The target is a peroxiredoxin, a peroxide-reducing enzyme, from a Dependentiae bacterium. Its site combines a helix with loops bearing aromatic and charged side chains.

Target sequence: MLIGKKAPDFSCLAVVNGVIKDSSLQDYAGRMKVLVFYPLDFSFVCPTELHAFQDMLATFSEKNAVILGISVDSVYSHLAWCEKPKKMGGLEGVSFPLLSDITKTISRSYGVLDEEKGFAARGLFIIDTDDIIQHIEINNVSIGRNTAEVIRLLDAIAFVKKHGEACPINWTAGSDGLKQTEQGVIDYFSTKKS

Starting minibinder, 80 residues: GLSERDRKRLEELRALFEDPLEKQEGEDHFVRNVLLKQVEKAKSKEEAREIQKRWMAEFPDDDNIQLYAKVLMKHRYKNQ

A model of the two together, with the target as the first chain:
Amino acid sequence: MLIGKKAPDFSCLAVVNGVIKDSSLQDYAGRMKVLVFYPLDFSFVCPTELHAFQDMLATFSEKNAVILGISVDSVYSHLAWCEKPKKMGGLEGVSFPLLSDITKTISRSYGVLDEEKGFAARGLFIIDTDDIIQHIEINNVSIGRNTAEVIRLLDAIAFVKKHGEACPINWTAGSDGLKQTEQGVIDYFSTKKS
Amino acid sequence: GLSERDRKRLEELRALFEDPLEKQEGEDHFVRNVLLKQVEKAKSKEEAREIQKRWMAEFPDDDNIQLYAKVLMKHRYKNQ
Repeated sequence: MLIGKKAPDFSCLAVVNGVIKDSSLQDYAGRMKVLVFYPLDFSFVCPTELHAFQDMLATFSEKNAVILGISVDSVYSHLAWCEKPKKMGGLEGVSFPLLSDITKTISRSYGVLDEEKGFAARGLFIIDTDDIIQHIEINNVSIGRNTAEVIRLLDAIAFVKKHGEACPINWTAGSDGLKQTEQGVIDYFSTKKS
Repeated sequence: GLSERDRKRLEELRALFEDPLEKQEGEDHFVRNVLLKQVEKAKSKEEAREIQKRWMAEFPDDDNIQLYAKVLMKHRYKNQ
């Protein structure tokens, strides 16, 4: 079980703004890492998600987070998809790294590889600044993910680190935390009227 | 262009998909990887260009394969 543990290491080729580069987990040390696994390039649900992450990239950067897209496709597939116009379902305009897991070792080590079909599920991992996995979600192929929830989770992770308090049910940025003691629980329920 | 082994593997892959759209996406991914392997084994840029032309002719109605084949040649031989 990966949650709460050091993220599995990786090293692979990536496409960044039309350039093939080496990429590894340590290249992002000190940042929050949002790994966005997706099944395949040139698909239908995936471009809606990847463009949504691109549209929010400034917000992620403001929260010390990088977005890393990853699939089992080659870097040449990533390059071609990035040359395809957005209006035609391409990734034109996407500037965050697209990692090539062509050996499938990363998808396997993160537990999202469908071994029979040979591509990844829609897994999303939030890895904190100490490389600890704080959040895992895996959606079925027809269900795209929600960028607003990822942003909420980044705020929650930062809050816990800063204050040493838990984020209770339905926590949003600006809300009170919960001290993880018997008195903290009593205090939480004493202040919650609704 | 597909070898007997690649054709057999493609048939096995086809059996795994229930959704026609997922089937198309998975098959296209497999085909792109076969093209990549053939280009990687080419002895020269000229041989790779002949492989590219054959694949583009074999898949004339697949815009994604057409684009992929062109981009693969463009970036693999960028410095030659």

Structures and binding outcomes alike are predictions drawn from a modelled interface, not measurements.

## Round 1

Problem: What happens when the binder's helix 2 takes Leu21Phe and Glu25Trp?

Solution: The modelled interaction is about the same, so the starting design remains the current lead. Position 21 still touches target Phe44. Trp25 gives up a hydrogen bond to that residue's backbone but reaches target Leu40 and Val141, possibly an even trade.

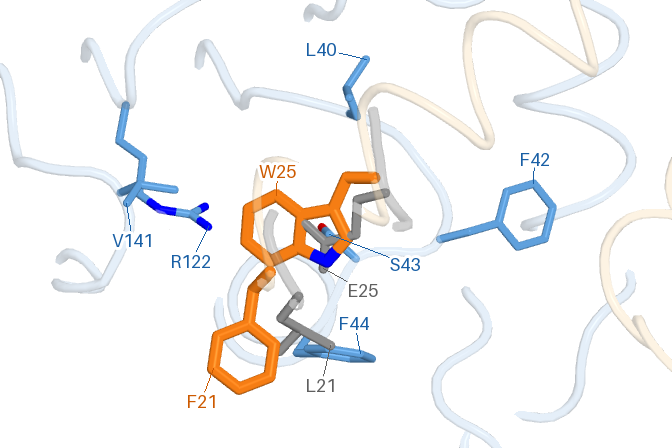
Leu21Phe and Glu25Trp near target Leu40, Phe44 and Val141, with old side chains gray, new ones orange and target residues blue. Dashes in these pictures mark polar contacts in a single prediction; the discussion ignores those that don't recur across predictions.

## Round 2

Problem: How does the loop mutation Phe17Ser fare with Glu25Asp and Arg32Gln in helix 2?

Solution: The modelled interaction gets weaker. Ser17 loses contact with target Lys117 and Phe119, the shorter Asp25 misses target Phe44, and neutral Gln32 forfeits the salt bridge to target Asp73. Any of these losses could contribute.

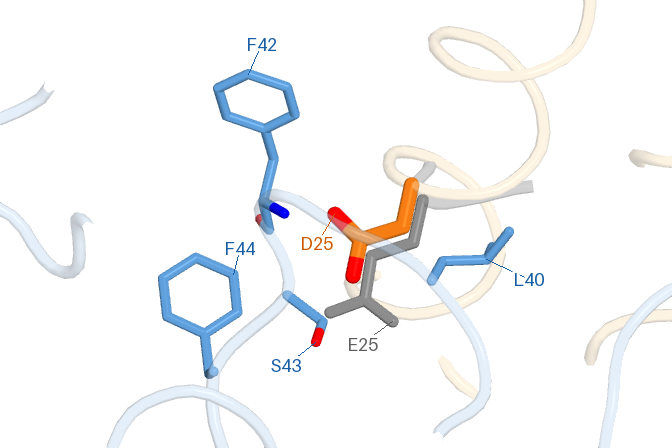
Glu25Asp beside target Leu40, Ser43 and Phe44.

## Round 3

Problem: What follows from Leu36Phe in helix 2, plus Asn64Gln and Leu72Gln in helix 4?

Solution: A far weaker modelled interaction results. Gln64 lacks asparagine's hydrogen bond to target Lys84, which also loses contact with binder Leu67. Phe36 and Gln72 still meet target Tyr76, though a bulkier or more polar neighbour may suit its ring less than leucine.

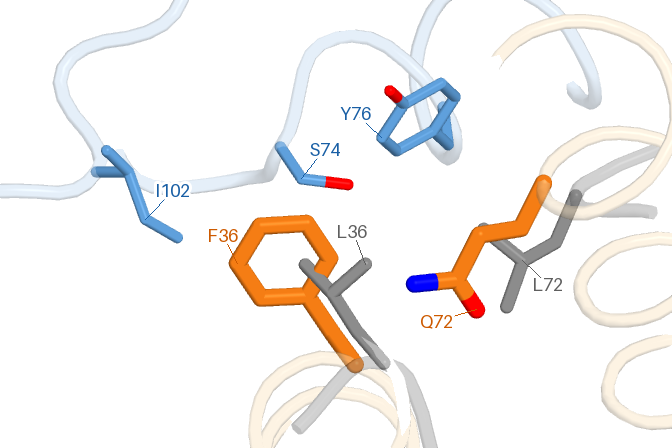
Leu36Phe and Leu72Gln around target Ser74 and Tyr76.

## Round 4

Problem: What do Gly26Ala in helix 2 and Tyr68Phe in helix 4 do?

Solution: They strengthen the modelled interaction, and both enter the current lead. Phe68 keeps tyrosine's contacts with target Tyr76, Ser77 and Ala80, while position 26 still only grazes target Leu40. The contacts leave the gain unexplained. Alanine may steady the helix, or the ring may be easier to bury without its hydroxyl.

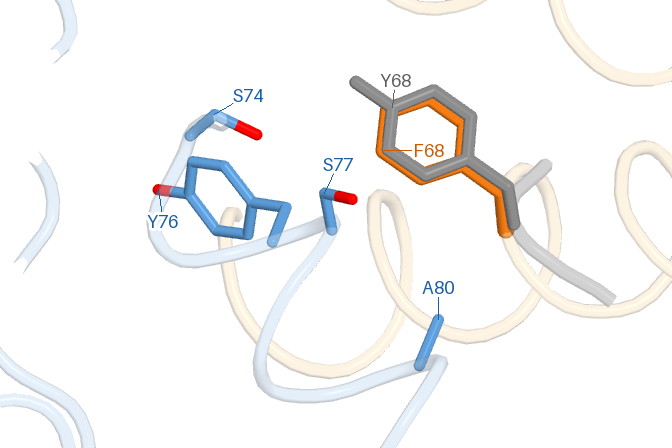
Tyr68Phe against target Tyr76, Ser77 and Ala80.

## Round 5

Problem: How does the binder respond to Leu16Asn in helix 1 and neighbouring Phe17Glu?

Solution: Its modelled interaction weakens. The original pair rests against target Glu116, Lys117 and Phe119, whereas the polar replacements keep only a faint touch on that lysine. The lost nonpolar packing probably matters.

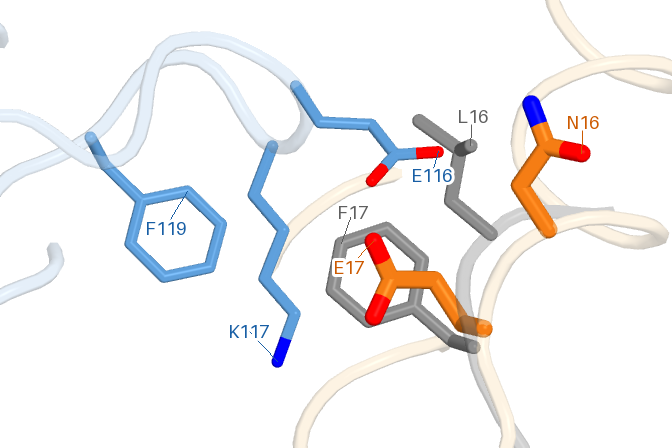
Leu16Asn and Phe17Glu near target Glu116, Lys117 and Phe119.

## Round 6

Problem: What comes of Trp55Phe in helix 3, Asp62Asn in a loop and His75Glu in helix 4?

Solution: The modelled interaction gets stronger, and the current lead takes all three. Glu75 retains contact with target Tyr76 and Leu79 and adds target Ile20, although binder Glu22 loses its salt bridge to target Lys117. Positions 55 and 62 make no lasting target contact. The added reach may help, but no mutation can be credited alone.

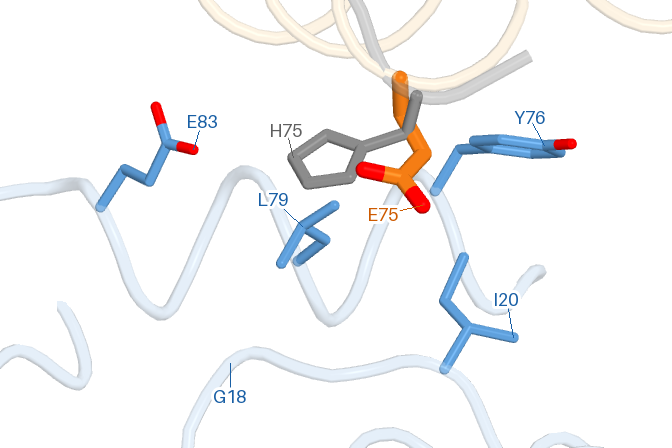
His75Glu beside target Ile20, Tyr76 and Leu79.

## Round 7

Problem: What if Asn64Asp accompanies the reversal Phe68Tyr?

Solution: The modelled interaction becomes far weaker, and the binder cannot be placed reliably, so its new contacts are unknown. In the current lead, Asn64 lies against target Phe42, where a charge may be costly to bury. The restored hydroxyl could also contribute.

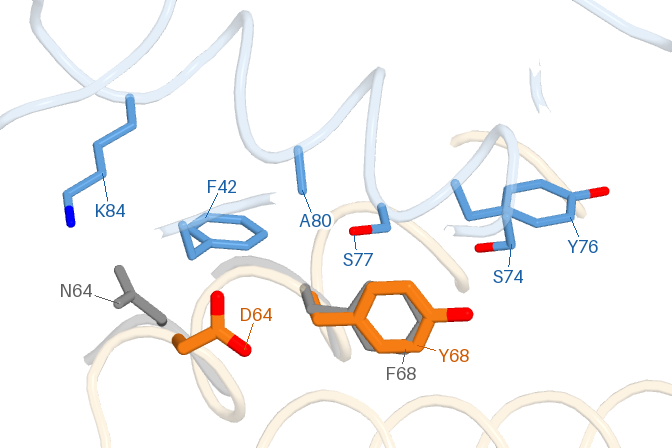
Asn64Asp and Phe68Tyr laid onto the earlier pose, near target Phe42, Tyr76 and Lys84.

## Round 8

Problem: What is the effect of Glu22Gln in helix 2 with Phe68Leu?

Solution: The pair greatly weakens the modelled interaction. Position 22 stays marginal, while Leu68 loses the ring's contact with target Ser77, suggesting that it fills this space less well. Hydrogen bonds gained elsewhere, to the backbone of target Asp41 and Phe44, apparently do not compensate.

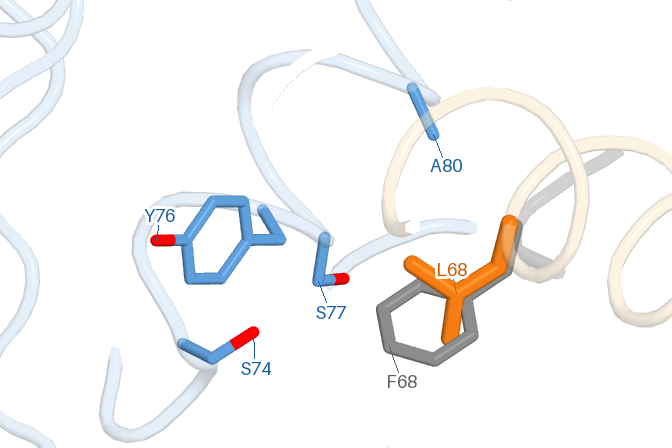
Phe68Leu facing target Tyr76, Ser77 and Ala80.

## Round 9

Problem: How do Glu22Arg and Glu75Asp fare together?

Solution: The modelled interaction is much weaker, with no dependable bound arrangement to interpret. Aspartate may be too short to span target Ile20, Tyr76 and Leu79 as glutamate does, and Arg22 could repel target Lys117.

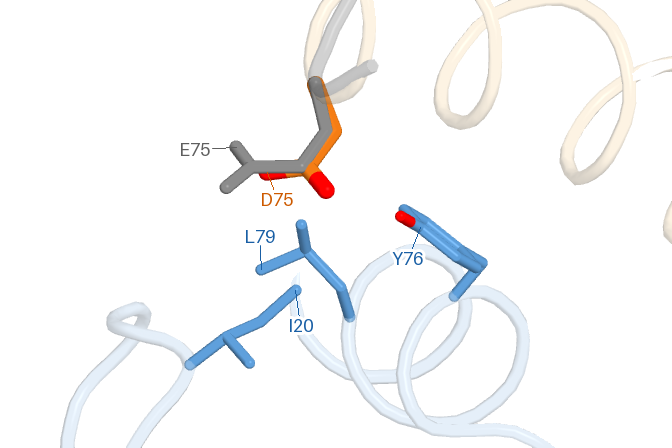
Glu75Asp laid onto the earlier pose, beside target Ile20, Tyr76 and Leu79.

## Round 10

Problem: What happens with Leu16Arg and Leu72Phe?

Solution: The modelled interaction holds roughly level, and neither mutation is kept. Arg16 trades packing against target Lys117 for a hydrogen bond to the backbone of target Glu116, while binder Glu22 regains its salt bridge. Phe72 meets target Tyr76 as leucine does.

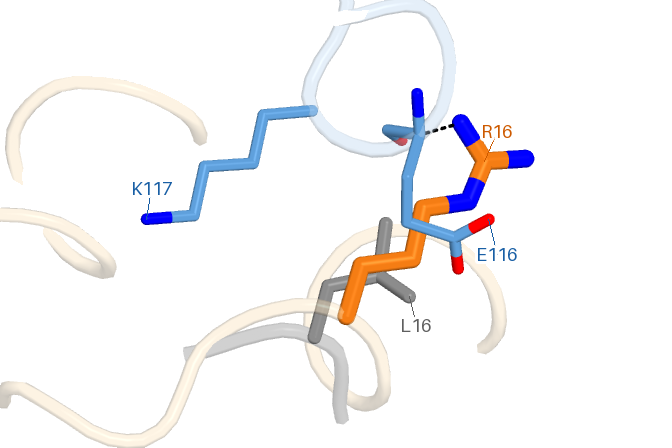
Leu16Arg next to target Glu116 and Lys117.

## Round 11

Problem: What does Leu36Ala do alongside Leu67Phe in helix 4?

Solution: The modelled interaction weakens sharply. Small Ala36 no longer reaches target Tyr76. Phe67 keeps target Ala80 and Lys84 and adds target Glu83, but uncovering the tyrosine or crowding the helix may cost more than this gains.

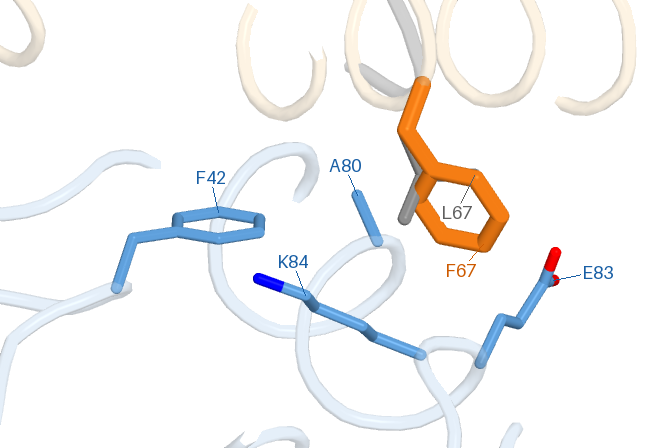
Leu67Phe among target Ala80, Glu83 and Lys84.

## Round 12

Problem: What results from Glu22Lys and Phe68Met?

Solution: The modelled interaction comes out weaker. Lys22 settles against target Val141, and Met68 touches the same target residues as phenylalanine, so the contacts offer no clear cause. A flexible chain may fit less snugly than a flat ring.

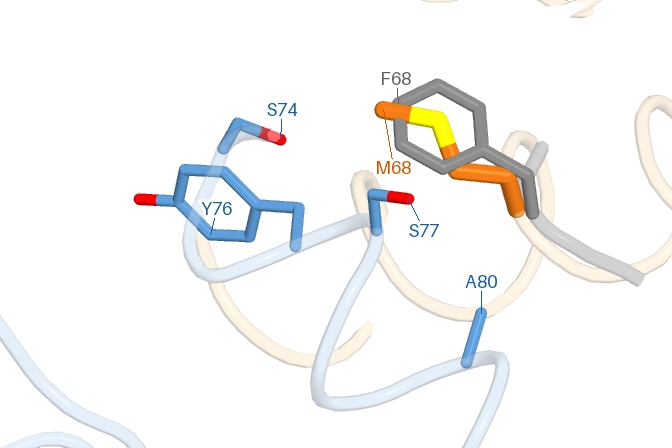
Phe68Met beside target Tyr76, Ser77 and Ala80.

## Round 13

Problem: How do Arg32Ile, Leu36Ala and Asn64Ser affect the design?

Solution: They weaken the modelled interaction. Ile32 and Ser64 still touch target Phe42, but the salt bridge to target Asp73 and hydrogen bond to target Lys84 disappear. Ala36 again falls short of target Tyr76. The shorter side chains seem unable to span these gaps.

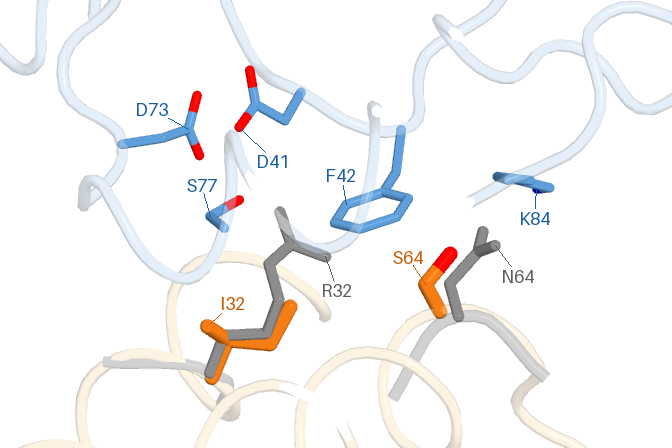
Arg32Ile and Asn64Ser near target Phe42, Asp73 and Lys84.

## Round 14

Problem: What about combining Glu22His, Phe68Leu and Glu75Ile?

Solution: The modelled interaction gets far weaker. Leu68 loses target Ser77 and Ala80, and Ile75 loses target Ile20. This thinner coverage plausibly outweighs His22's contact with target Val141 and the backbone hydrogen bonds gained elsewhere.

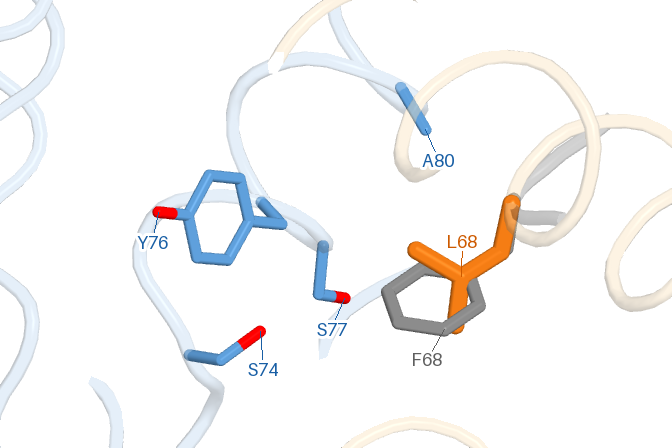
Phe68Leu near target Tyr76, Ser77 and Ala80.

## Round 15

Problem: What follows when Asn64Phe is paired with Phe68Gln?

Solution: The modelled interaction is much weaker, and the binder's placement is too uncertain to read contacts. Phe64's side chain cannot hydrogen-bond to target Lys84, and polar Gln68 is probably a poor substitute for a ring against the target helix.

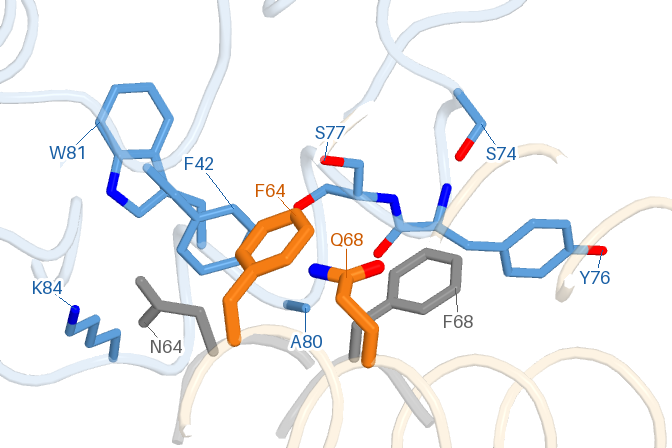
Asn64Phe and Phe68Gln laid onto the earlier pose, near target Phe42, Tyr76 and Lys84.

## What the target wants

The best design comes from round 6 and carries Gly26Ala, Trp55Phe, Asp62Asn, Tyr68Phe and His75Glu. Its modelled interaction is far stronger than the starting design's, and its interface is confidently predicted.

Final sequence: GLSERDRKRLEELRALFEDPLEKQEAEDHFVRNVLLKQVEKAKSKEEAREIQKRFMAEFPDNDNIQLFAKVLMKERYKNQ

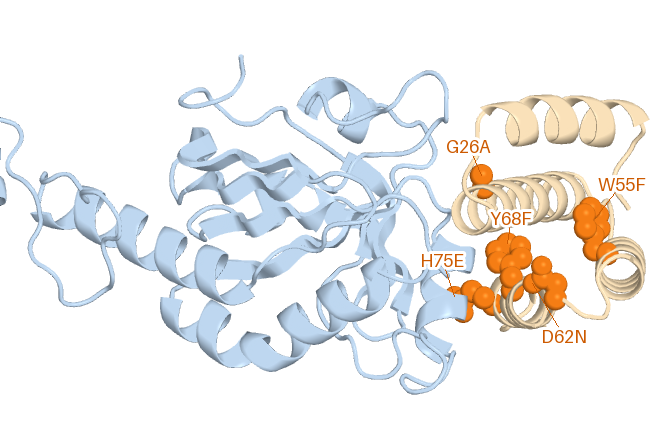
The final complex, with the target pale blue, the binder pale orange and side chains that differ from the start as orange spheres.

The predictions favor nonpolar cover over target Tyr76, Leu79 and Ala80, supplied by binder Leu36, Leu67, Phe68, Val71 and Leu72. Binder Glu75 extends the interface to target Ile20, while binder Leu16 and Phe17 cover the loop around target Lys117.

They also favor polar side chains of suitable reach: binder His29 and Arg32 for target Asp73, binder Asn64 for target Lys84, and binder Lys74 for target Glu83. Positions 29, 71 and 74 are never varied, so their roles rest on contacts alone.

Because mutations always come in groups, individual preferences remain inferences. Larger side chains appear tolerated at binder positions 16, 21, 25 and 72, without clear gain. The predictions argue against replacing the binder's Phe68 or Asn64, shortening Leu36 or Glu75, making Phe17 polar, or removing Arg32's charge.